# Fitting an antibody Fv to 3-isopropylmalate dehydratase

How does a binder cover greasy side chains without stranding the charged groups beside them? That is the problem posed by this site on 3-isopropylmalate dehydratase from Flavobacteriaceae, whose sequence here may be a single domain. All structures and binding effects below come from computation, not measurement.

Target: MIQIKDKNGENVEVANLTQAIEQADYFRNFAHSDKLFEKFDRKRQAYWQDMYEKLVAISNLDVEQTKK

Starting Fv: VH: EVQLQQSGVELVRAGSSVKMSCKASGYSFDDYTQNWVKQRPGQGLEWIGYNLPGNVFKTYNEKFKGKTTLTVDKSSNTAYMQLRSLTSEDSAVYFCARINQEGAPIEDTYWGQGTTLTVSS VL: DIQMTQIPSSLSASLGDRVSISCRASQDIFGALNWYQQKPDGTIKLLIYFSSTLASGVPSRFSGSGSGTDYSLTISNLEQEDIATYFCQQGGMQPSTFGGGTKLEIK

Computed backbone of the complex, before any changes:
């Protein structure tokens, strides 16, 4: 179980790093077709972009440790 | 026809644990958060936390972090909430809900019927 | 955490009246504000999502407005079935938070 601080400073538990990266990738690219949501969608994309970057960074550290 | 069917009324002793369920149907279970909300008699609503199905992400309201464990079973489209070390303060109606959250589509919200928990001394 | 201040906490009105309930967020929630109705039997249903969009099957006498931090629910032509407690909920920032509720009574 991995613990990550999200963009809002809240602790988020992550059970499966590979699946978490896939889900964060989906959400960081998601936008509603209705322009009503445009400002909200940008905020949410920024949240998931931050999460994605943190998860990928953890994944890269795992790979580097395994090579050693 | 989105449905969230919650488990039945719970009467439990203080100090014990309880696990309640919320079975989802009528939508893609993996694409939405499964939220839990507490309502004490005559009081407002408190968000407890959510799972994103697959146990990929869990987020808890800090107030409930030591009290609760949220899990899902993707094969049965069922979310679970376990409450431990029960006291009278835990007596409440507990709702599961698909509600608007940062990190999920926001326009569709649905609520289960609620599970009443009574904690006896 | 975003605090949601909902006023009034209760109100009493007559059939046919027009009433308004307000919610203020402690910071911008980008329009992600829902209104819920909780009937006396405890069941909760969505009335308004994303500030002003009427949920399916909800009568047009319900309307929502607002942006940024300030939002309101208006109920026109109050009917007996509108006896309920009303809650706002923000979904713009985690964790999601609720207003304290407004108990509506018909006198």
């Amino acid at each position: 179980m991995i613990q990550i601080k999200d963009k809002n400073g809240e602790n988020v538990e992550v059970a499966n790093l590979t699946q978490a990266i896939e889900q964060a990738d989906y959400f960081r690219n998601f936008a509603h077709s209705d322009k009503l949501f445009e400002k909200f969608d940008r905020k949410r994309q920024a949240y998931w972009q931050d999460m994605y970057e943190k998860l990928v960074a953890i994944s890269n550290l795992d790979v580097e440790q395994t090579k050693k | 026809e989105v449905q969230l069917q919650q488990s039945g009324v719970e009467l439990v002793r203080a100090g014990s644990s309880v696990k309640m369920s919320c079975k989802a149907s009528g939508y893609s279970f993996d694409d939405y958060t499964q939220n839990w909300v507490k309502q004490r008699p005559g009081q407002g609503l408190e968000w407890i936390g959510y799972n994103l199905p697959g146990n990929v992400f869990k987020t808890y309201n800090e107030k409930f972090k030591g009290k609760t464990t949220l899990t899902v079973d993707k094969s049965s489209n069922t979310a679970y909430m376990q409450l431990r070390s029960l006291t009278s303060e835990d007596s409440a109606v507990y709702f599961c809900a698909r509600i608007n959250q940062e990190g999920a589509p926001i326009e569709d919200t649905y609520w289960g019927q609620g599970t009443t928990l009574t904690v006896s001394s | 955490d975003i605090q949601m201040t909902q006023i009034p906490s209760s109100l009493s009105a007559s059939l046919g009246d027009r009433v308004s309930i307000s919610c203020r967020a402690s910071q911008d929630i980008f329009g992600a504000l829902n209104w819920y109705q909780q009937k006396p039997d405890g069941t909760i249903k969505l009335l308004i999502y994303f500030s002003s969009t009427l949920a399916s099957g909800v009568p047009s006498r319900f309307s929502g407005s607002g942006s940024g931090t300030d939002y309101s629910l208006t109920i026109s032509n109050l009917e007996q079935e509108d006896i309920a407690t009303y809650f706002c909920q923000q979904g713009g920032m985690q964790p999601s938070t609720f207003g304290g509720g407004t108990k509506l009574e018909i006198k």

Numbering is sequential along each chain, not by an antibody scheme. Binder residues carry VH or VL, and unprefixed residues belong to the target. Each candidate is made from the template, the best design so far.

## 1. VH L52F and VL G92L

VH L52 sits in CDR-H2 and VL G92 in CDR-L3, with contacts unknown because the starting Fv cannot be placed reliably. The candidate's predicted affinity comes out ahead, and it becomes the template. VH F52 meets F27 and W48, while VL L92 lies against F40 and K43 and hydrogen-bonds to R44 through its backbone. Either edit may help by burying more nonpolar surface.

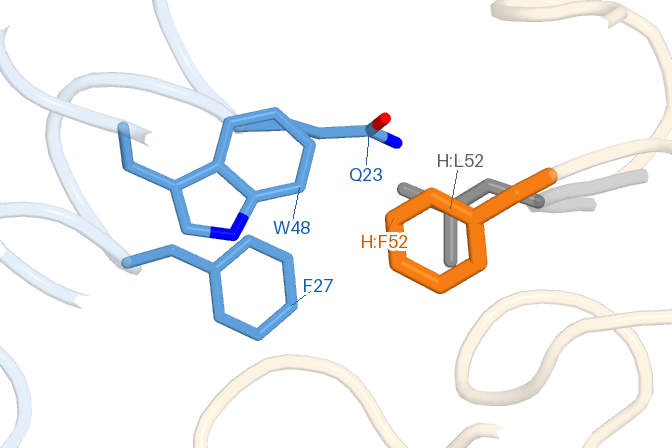
VH L52F with Q23, F27 and W48, showing the old side chain in gray, the new in orange and target residues in blue. Here and below, any dashes link polar atoms that lie close in one sampled model; the description keeps to bonds found in a majority of the models.

## 2. VH P105D and VL F30Y

VH P105 in CDR-H3 touches H32 and F40, and VL F30 in CDR-L1 covers K39, F40 and K43. Predicted binding strength grows, and both edits stay. VL Y30 keeps those partners, while VH D105 has no lasting contact. VH K65 reaches N11, and the VH G103 backbone bonds to H32, perhaps because removing proline frees the loop.

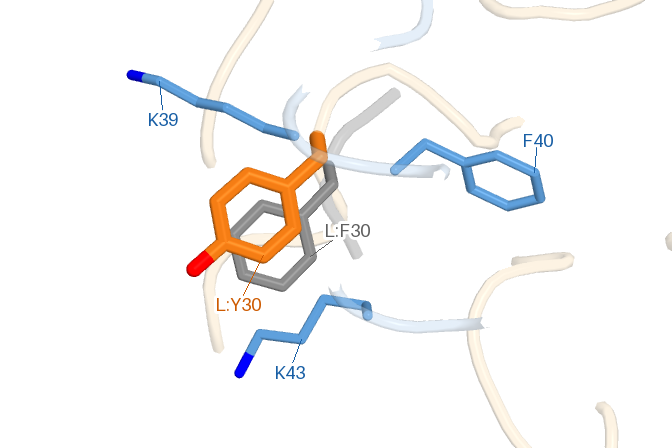
VL F30Y beside K39, F40 and K43.

## 3. VH F57L and VL Y30R

VH F57 in CDR-H2 nestles among V12, V14, A20, W48, M51 and L55, and VL Y30 covers K39, F40 and K43. Bearing these edits, the Fv is predicted to bind far less strongly, so the template stands. No reliable pose emerges. Arginine beside two target lysines may be repelled, although the edits are not separated here.

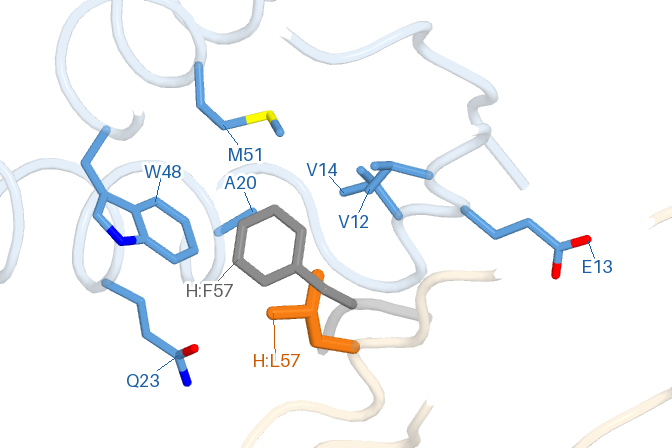
VH F57L laid onto the template's pose, with V12, V14, A20, W48 and M51.

## 4. VL F50I and VL Q94N

VL F50 in CDR-L2 rests on L36, F37 and F40, while VL Q94 in CDR-L3 grazes N8 and E10. The computed outcome is a large loss of binding, and neither edit stays. Both new residues keep their partners, but VH K65 loses N11 and VL Y30 loses F40. Isoleucine may fit this aromatic patch less well than a flat ring.

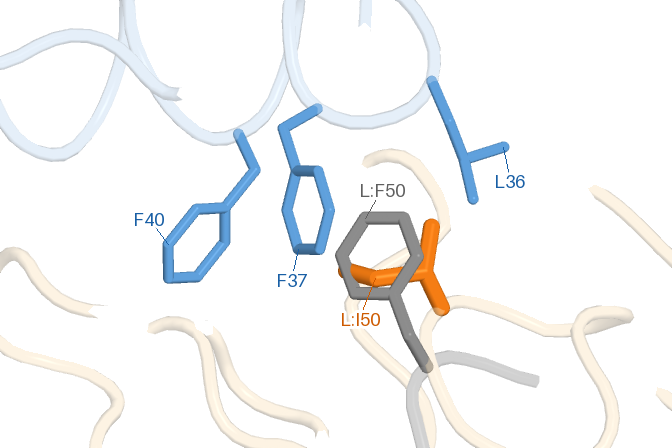
VL F50I against L36, F37 and F40.

## 5. VH F57L and VL T53K

VH F57 occupies the hydrophobic patch around V14 and W48, while VL T53 in CDR-L2 has no steady partner. These edits are expected to strengthen the complex, and both enter the template.

VL K53 forms a salt bridge with D34 and leans on F37. VH L57 gives up M51 and L55, VH F52 loses F27, and VH V56 gains N16. The salt bridge plausibly drives the gain, and the tolerance of leucine points toward VL Y30R as the problem in candidate 3.

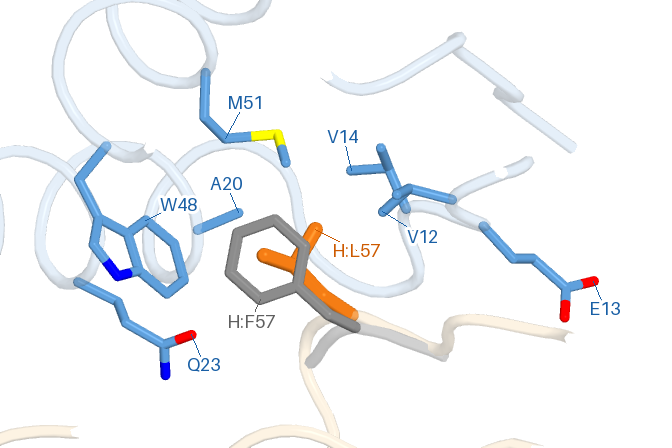
VH F57L among V12, V14, A20, W48 and M51.

## 6. VH L57M and VH I106M

VH L57 touches V12, V14, A20 and W48, and VH I106 in CDR-H3 touches F37 and F40. Modelled affinity comes out about even, leaving the template in place. Both methionines keep these contacts, apparently serving as equivalent nonpolar filler. VH P53 adds packing with Q23 and VH T59 bonds to the N11 backbone, without evident benefit.

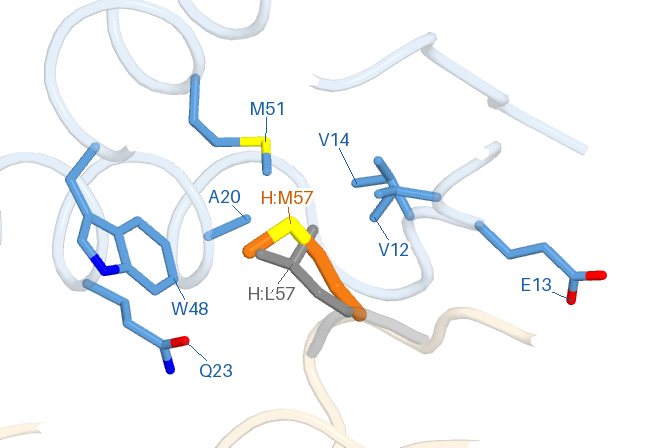
VH L57M with V12, V14, A20 and W48.

## 7. VH K58I and VH E102S

VH K58 in CDR-H2 pairs backbones with E13. VH E102 in CDR-H3 lies against F27 and W48, forms a salt bridge with R44 and hydrogen-bonds to W48. Predicted binding strength shrinks, and the candidate is dropped. VH I58 keeps the backbone bond and adds packing with E13, but VH S102 only brushes R44. Losing glutamate's polar bonds is the likely cost.

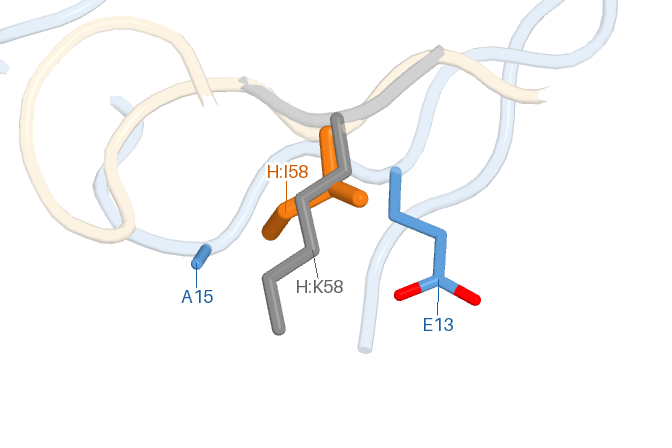
VH K58I beside E13 and A15.

## 8. VH E102V, VH A104Y and VL Y30W

VH E102 holds R44 and W48, nearby VH A104 skims F30 and H32, and VL Y30 covers K39, F40 and K43. With these edits, the Fv is predicted to bind far more weakly, and none stays. The complex cannot be modelled with confidence. Valine cannot form the salt bridge, and either larger ring could crowd the interface.

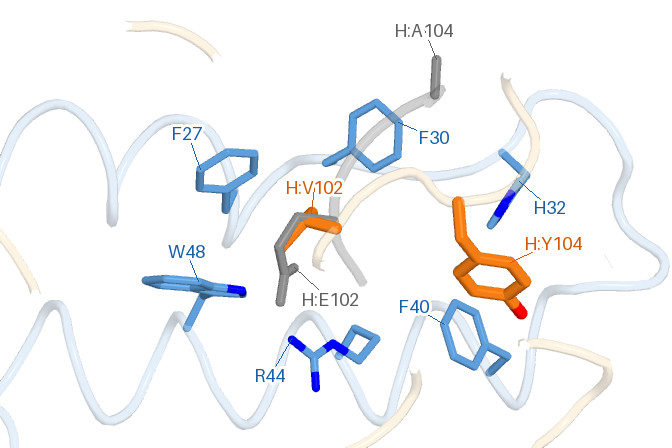
VH E102V and VH A104Y with F27, F30, H32, R44 and W48.

## 9. VH L57T and VL Y30W

VH L57 sits in the hydrophobic patch, and VL Y30 lies along the helix bearing F40. The result is a large predicted loss of binding, so the template is retained. With no trustworthy pose, the cause is uncertain. Threonine may be too small and polar, and tryptophan is now common to two steep losses.

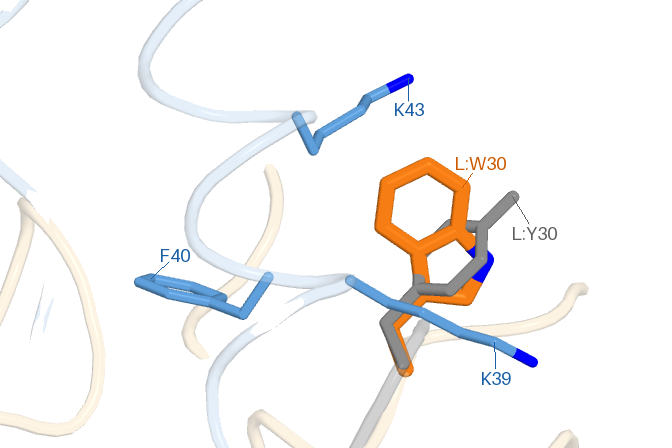
VL Y30W beside K39, F40 and K43.

## 10. VH L57H and VH E102M

VH L57 and VH E102 both touch W48, and the glutamate also pairs with R44. The edits are expected to weaken the complex greatly and are discarded. No dependable placement is found. Histidine brings polarity to a greasy patch and methionine removes a charge partner, so either could be responsible.

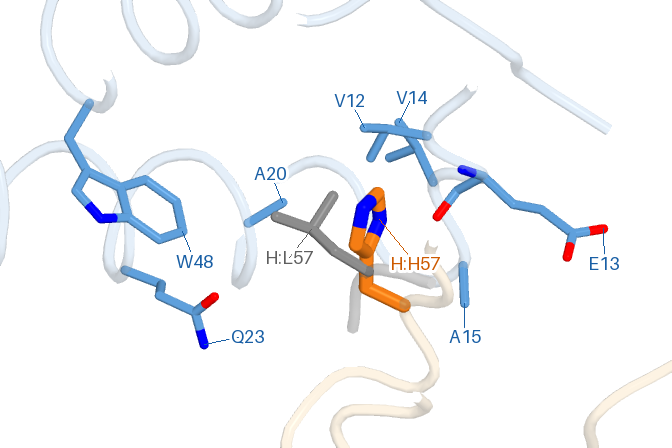
VH L57H laid onto the template's pose, with V12, V14, A20 and W48.

## 11. VH E102W, VH I106L and VL Q94V

VH E102 bonds to R44 and W48, VH I106 touches F37 and F40, and VL Q94 hydrogen-bonds to N8 in this template. Predicted affinity falls far behind, and no edit stays. VH W102 touches R44 and W48 without the polar bonds, VH L106 loses F40, and VL V94 merely grazes E10. These losses apparently outweigh a new bond from the VL G91 backbone to R44.

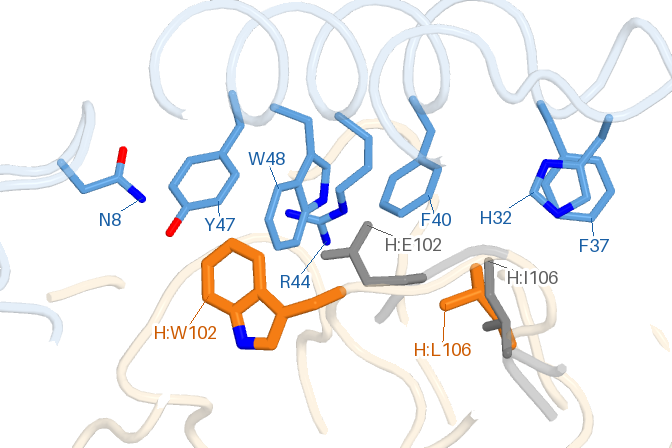
VH E102W and VH I106L with F37, F40, R44 and W48.

## 12. VH F52L and VH E102F

VH F52 rests on W48, while VH E102 engages F27, R44 and W48. Computed binding strength shrinks sharply, and the template holds. VH L52 touches Q23 instead of W48. VH F102 still meets F27 and W48 but makes neither polar bond, suggesting that packing alone is insufficient, though the reversion at VH 52 may also hurt.

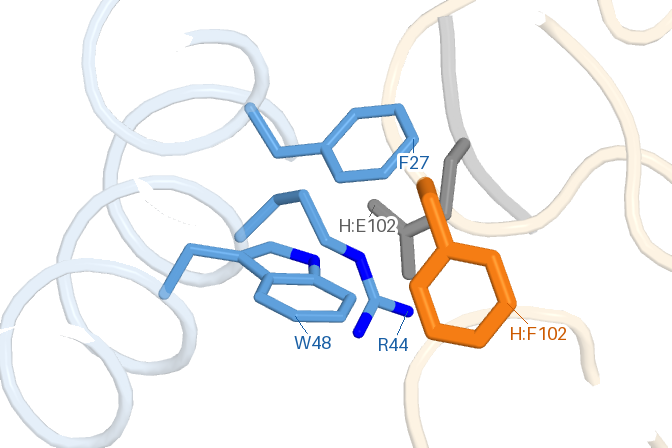
VH E102F among F27, R44 and W48.

## 13. VH K58Y and VL Y30E

VH K58 pairs backbones with E13, and VL Y30 covers K39, F40 and K43. Carrying both edits, the Fv is expected to bind much less strongly, so neither stays. Yet the old contacts survive, VH Y58 adds A15, and VL E30 forms a salt bridge with K43. The contacts do not explain this loss.

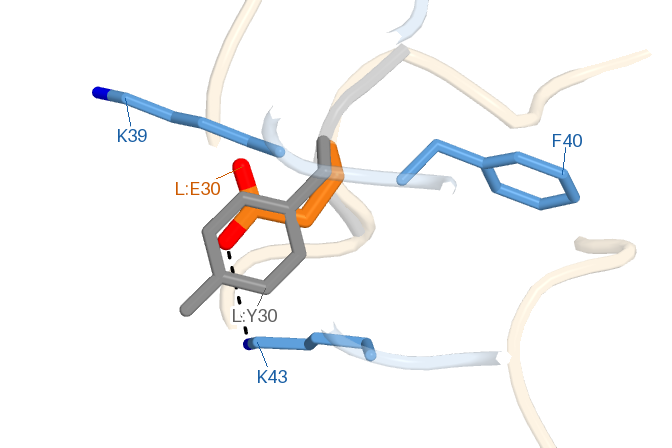
VL Y30E beside K39, F40 and K43.

## 14. VH V56E and VL K53D

VH V56 in CDR-H2 pairs backbones with A15 and touches N16, Q19 and A20, while VL K53 engages D34 and F37. The modelled outcome is a large loss of binding, and the candidate is set aside. Its pose is unresolved. Aspartate probably repels D34, and glutamate may bury a charge where valine fits.

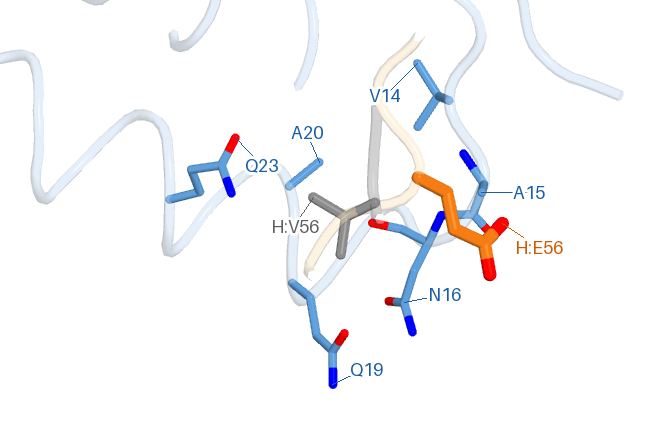
VH V56E laid onto the template's pose, with A15, N16, Q19 and A20.

## 15. VH L57M and VL L92M

VH L57 occupies the hydrophobic patch, and VL L92 lies against F40 and K43. These edits are expected to leave the complex about as strong, and the template remains. Both methionines preserve the contacts, with VL M92 adding packing against R44. Either position seems to accept a flexible nonpolar chain of similar size.

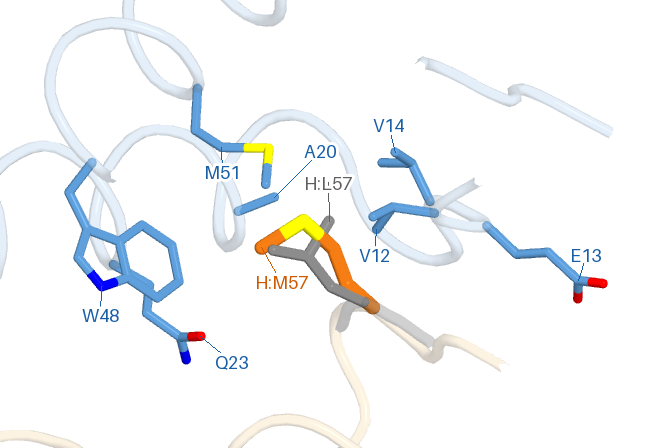
VH L57M among V12, V14, A20 and W48.

## 16. VL K53M and VL L92T

VL K53 engages D34 and F37, and VL L92 covers F40 and K43. Predicted affinity comes out behind the template's, so both edits are dropped. VL M53 keeps F37 but loses the salt bridge, while the shorter VL T92 loses F40. Either loss could account for the decline.

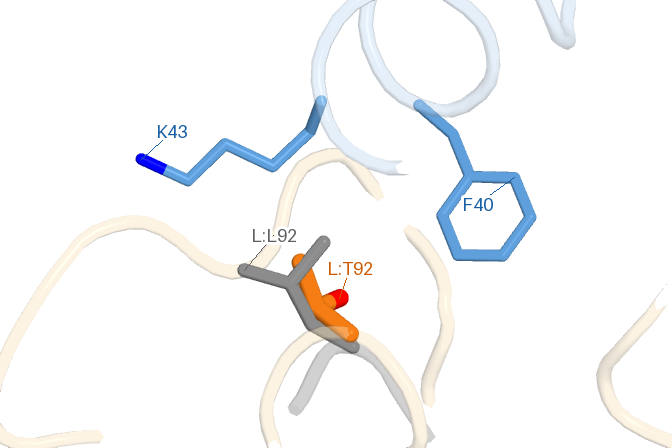
VL L92T beside F40 and K43.

## 17. VH K58I, VH T109A and VL Q94P

VH K58 pairs backbones with E13, VH T109 in CDR-H3 has no steady partner, and VL Q94 bonds to N8. Predicted binding strength grows, and all three edits join the template.

VH I58 adds packing with E13, while VH A109 makes no lasting contact. VL P94 keeps the backbone bond to N8 and meets Y47. VL M93 gains K43 and Y47, VH F52 regains F27, and a like-charge contact between VH E62 and E10 disappears. Proline may settle CDR-L3 against the helix, but its share is not isolated.

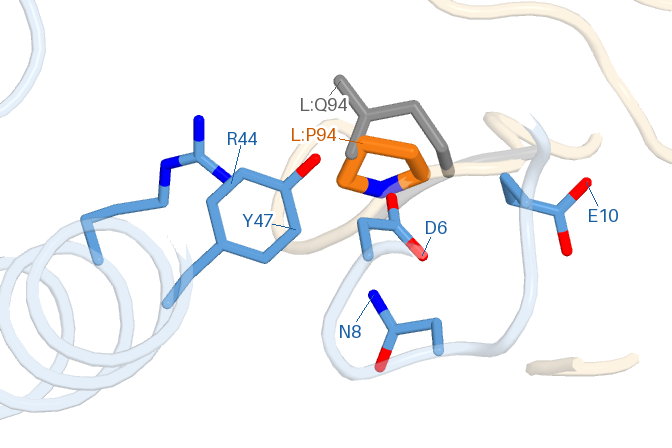
VL Q94P with N8, E10, R44 and Y47.

## 18. VL A32G and VL M93E

VL A32 in CDR-L1 touches F40, and VL M93 in CDR-L3 touches N8, K43 and Y47. So edited, the Fv is predicted to bind about as strongly, and the template stands. VL G32 only skims F40 and VL E93 retains just N8, suggesting that the lost packing contributes little.

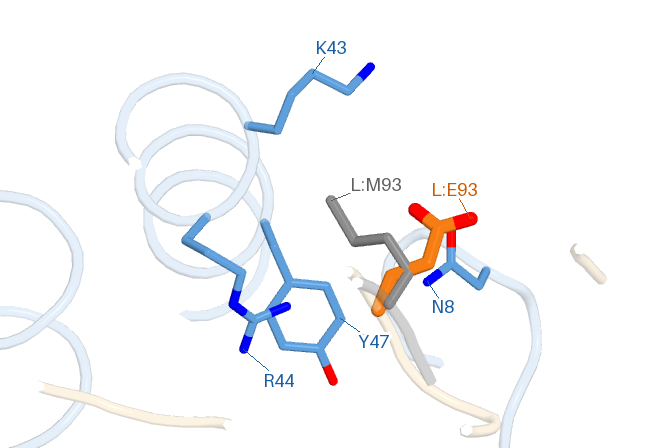
VL M93E with N8, K43, R44 and Y47.

## What the predictions favor

Candidate 17 is the best design, with predicted binding far stronger than at the start. It carries VH L52F, F57L, K58I, P105D and T109A, together with VL F30Y, T53K, G92L and Q94P.

Final Fv: VH: EVQLQQSGVELVRAGSSVKMSCKASGYSFDDYTQNWVKQRPGQGLEWIGYNFPGNVLITYNEKFKGKTTLTVDKSSNTAYMQLRSLTSEDSAVYFCARINQEGADIEDAYWGQGTTLTVSS VL: DIQMTQIPSSLSASLGDRVSISCRASQDIYGALNWYQQKPDGTIKLLIYFSSKLASGVPSRFSGSGSGTDYSLTISNLEQEDIATYFCQQGLMPPSTFGGGTKLEIK

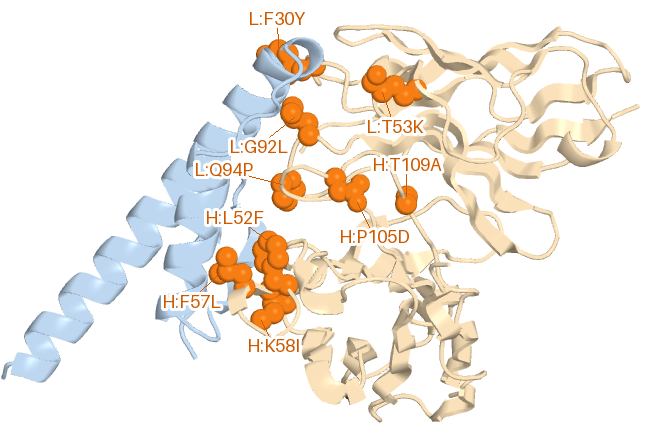
The final complex, with the target pale blue, the binder pale orange and side chains changed from the start as orange spheres.

The predictions favor broad nonpolar packing secured by a few polar bonds. The backbones of VH 56, 58 and 60 pair with A15, E13 and N11. Beside them, VH 57 suits leucine or methionine, and phenylalanine at VH 52 covers F27 and W48. Around F40, the favored residues are tyrosine at VL 30, phenylalanine at VL 50 and leucine or methionine at VL 92, with proline at VL 94 reaching Y47.

Glutamate at VH 102 satisfies both R44 and W48, and every candidate replacing it fares worse. Lysine at VL 53 also appears useful, although its bridge to D34 is not among the final model's contacts.

Because the edits come in groups, single-residue lessons remain inferences. The predictions argue against trading VH E102 for a neutral residue, putting polar groups at VH 56 or 57, placing acid near D34, or giving VL 30 a charge or a larger ring.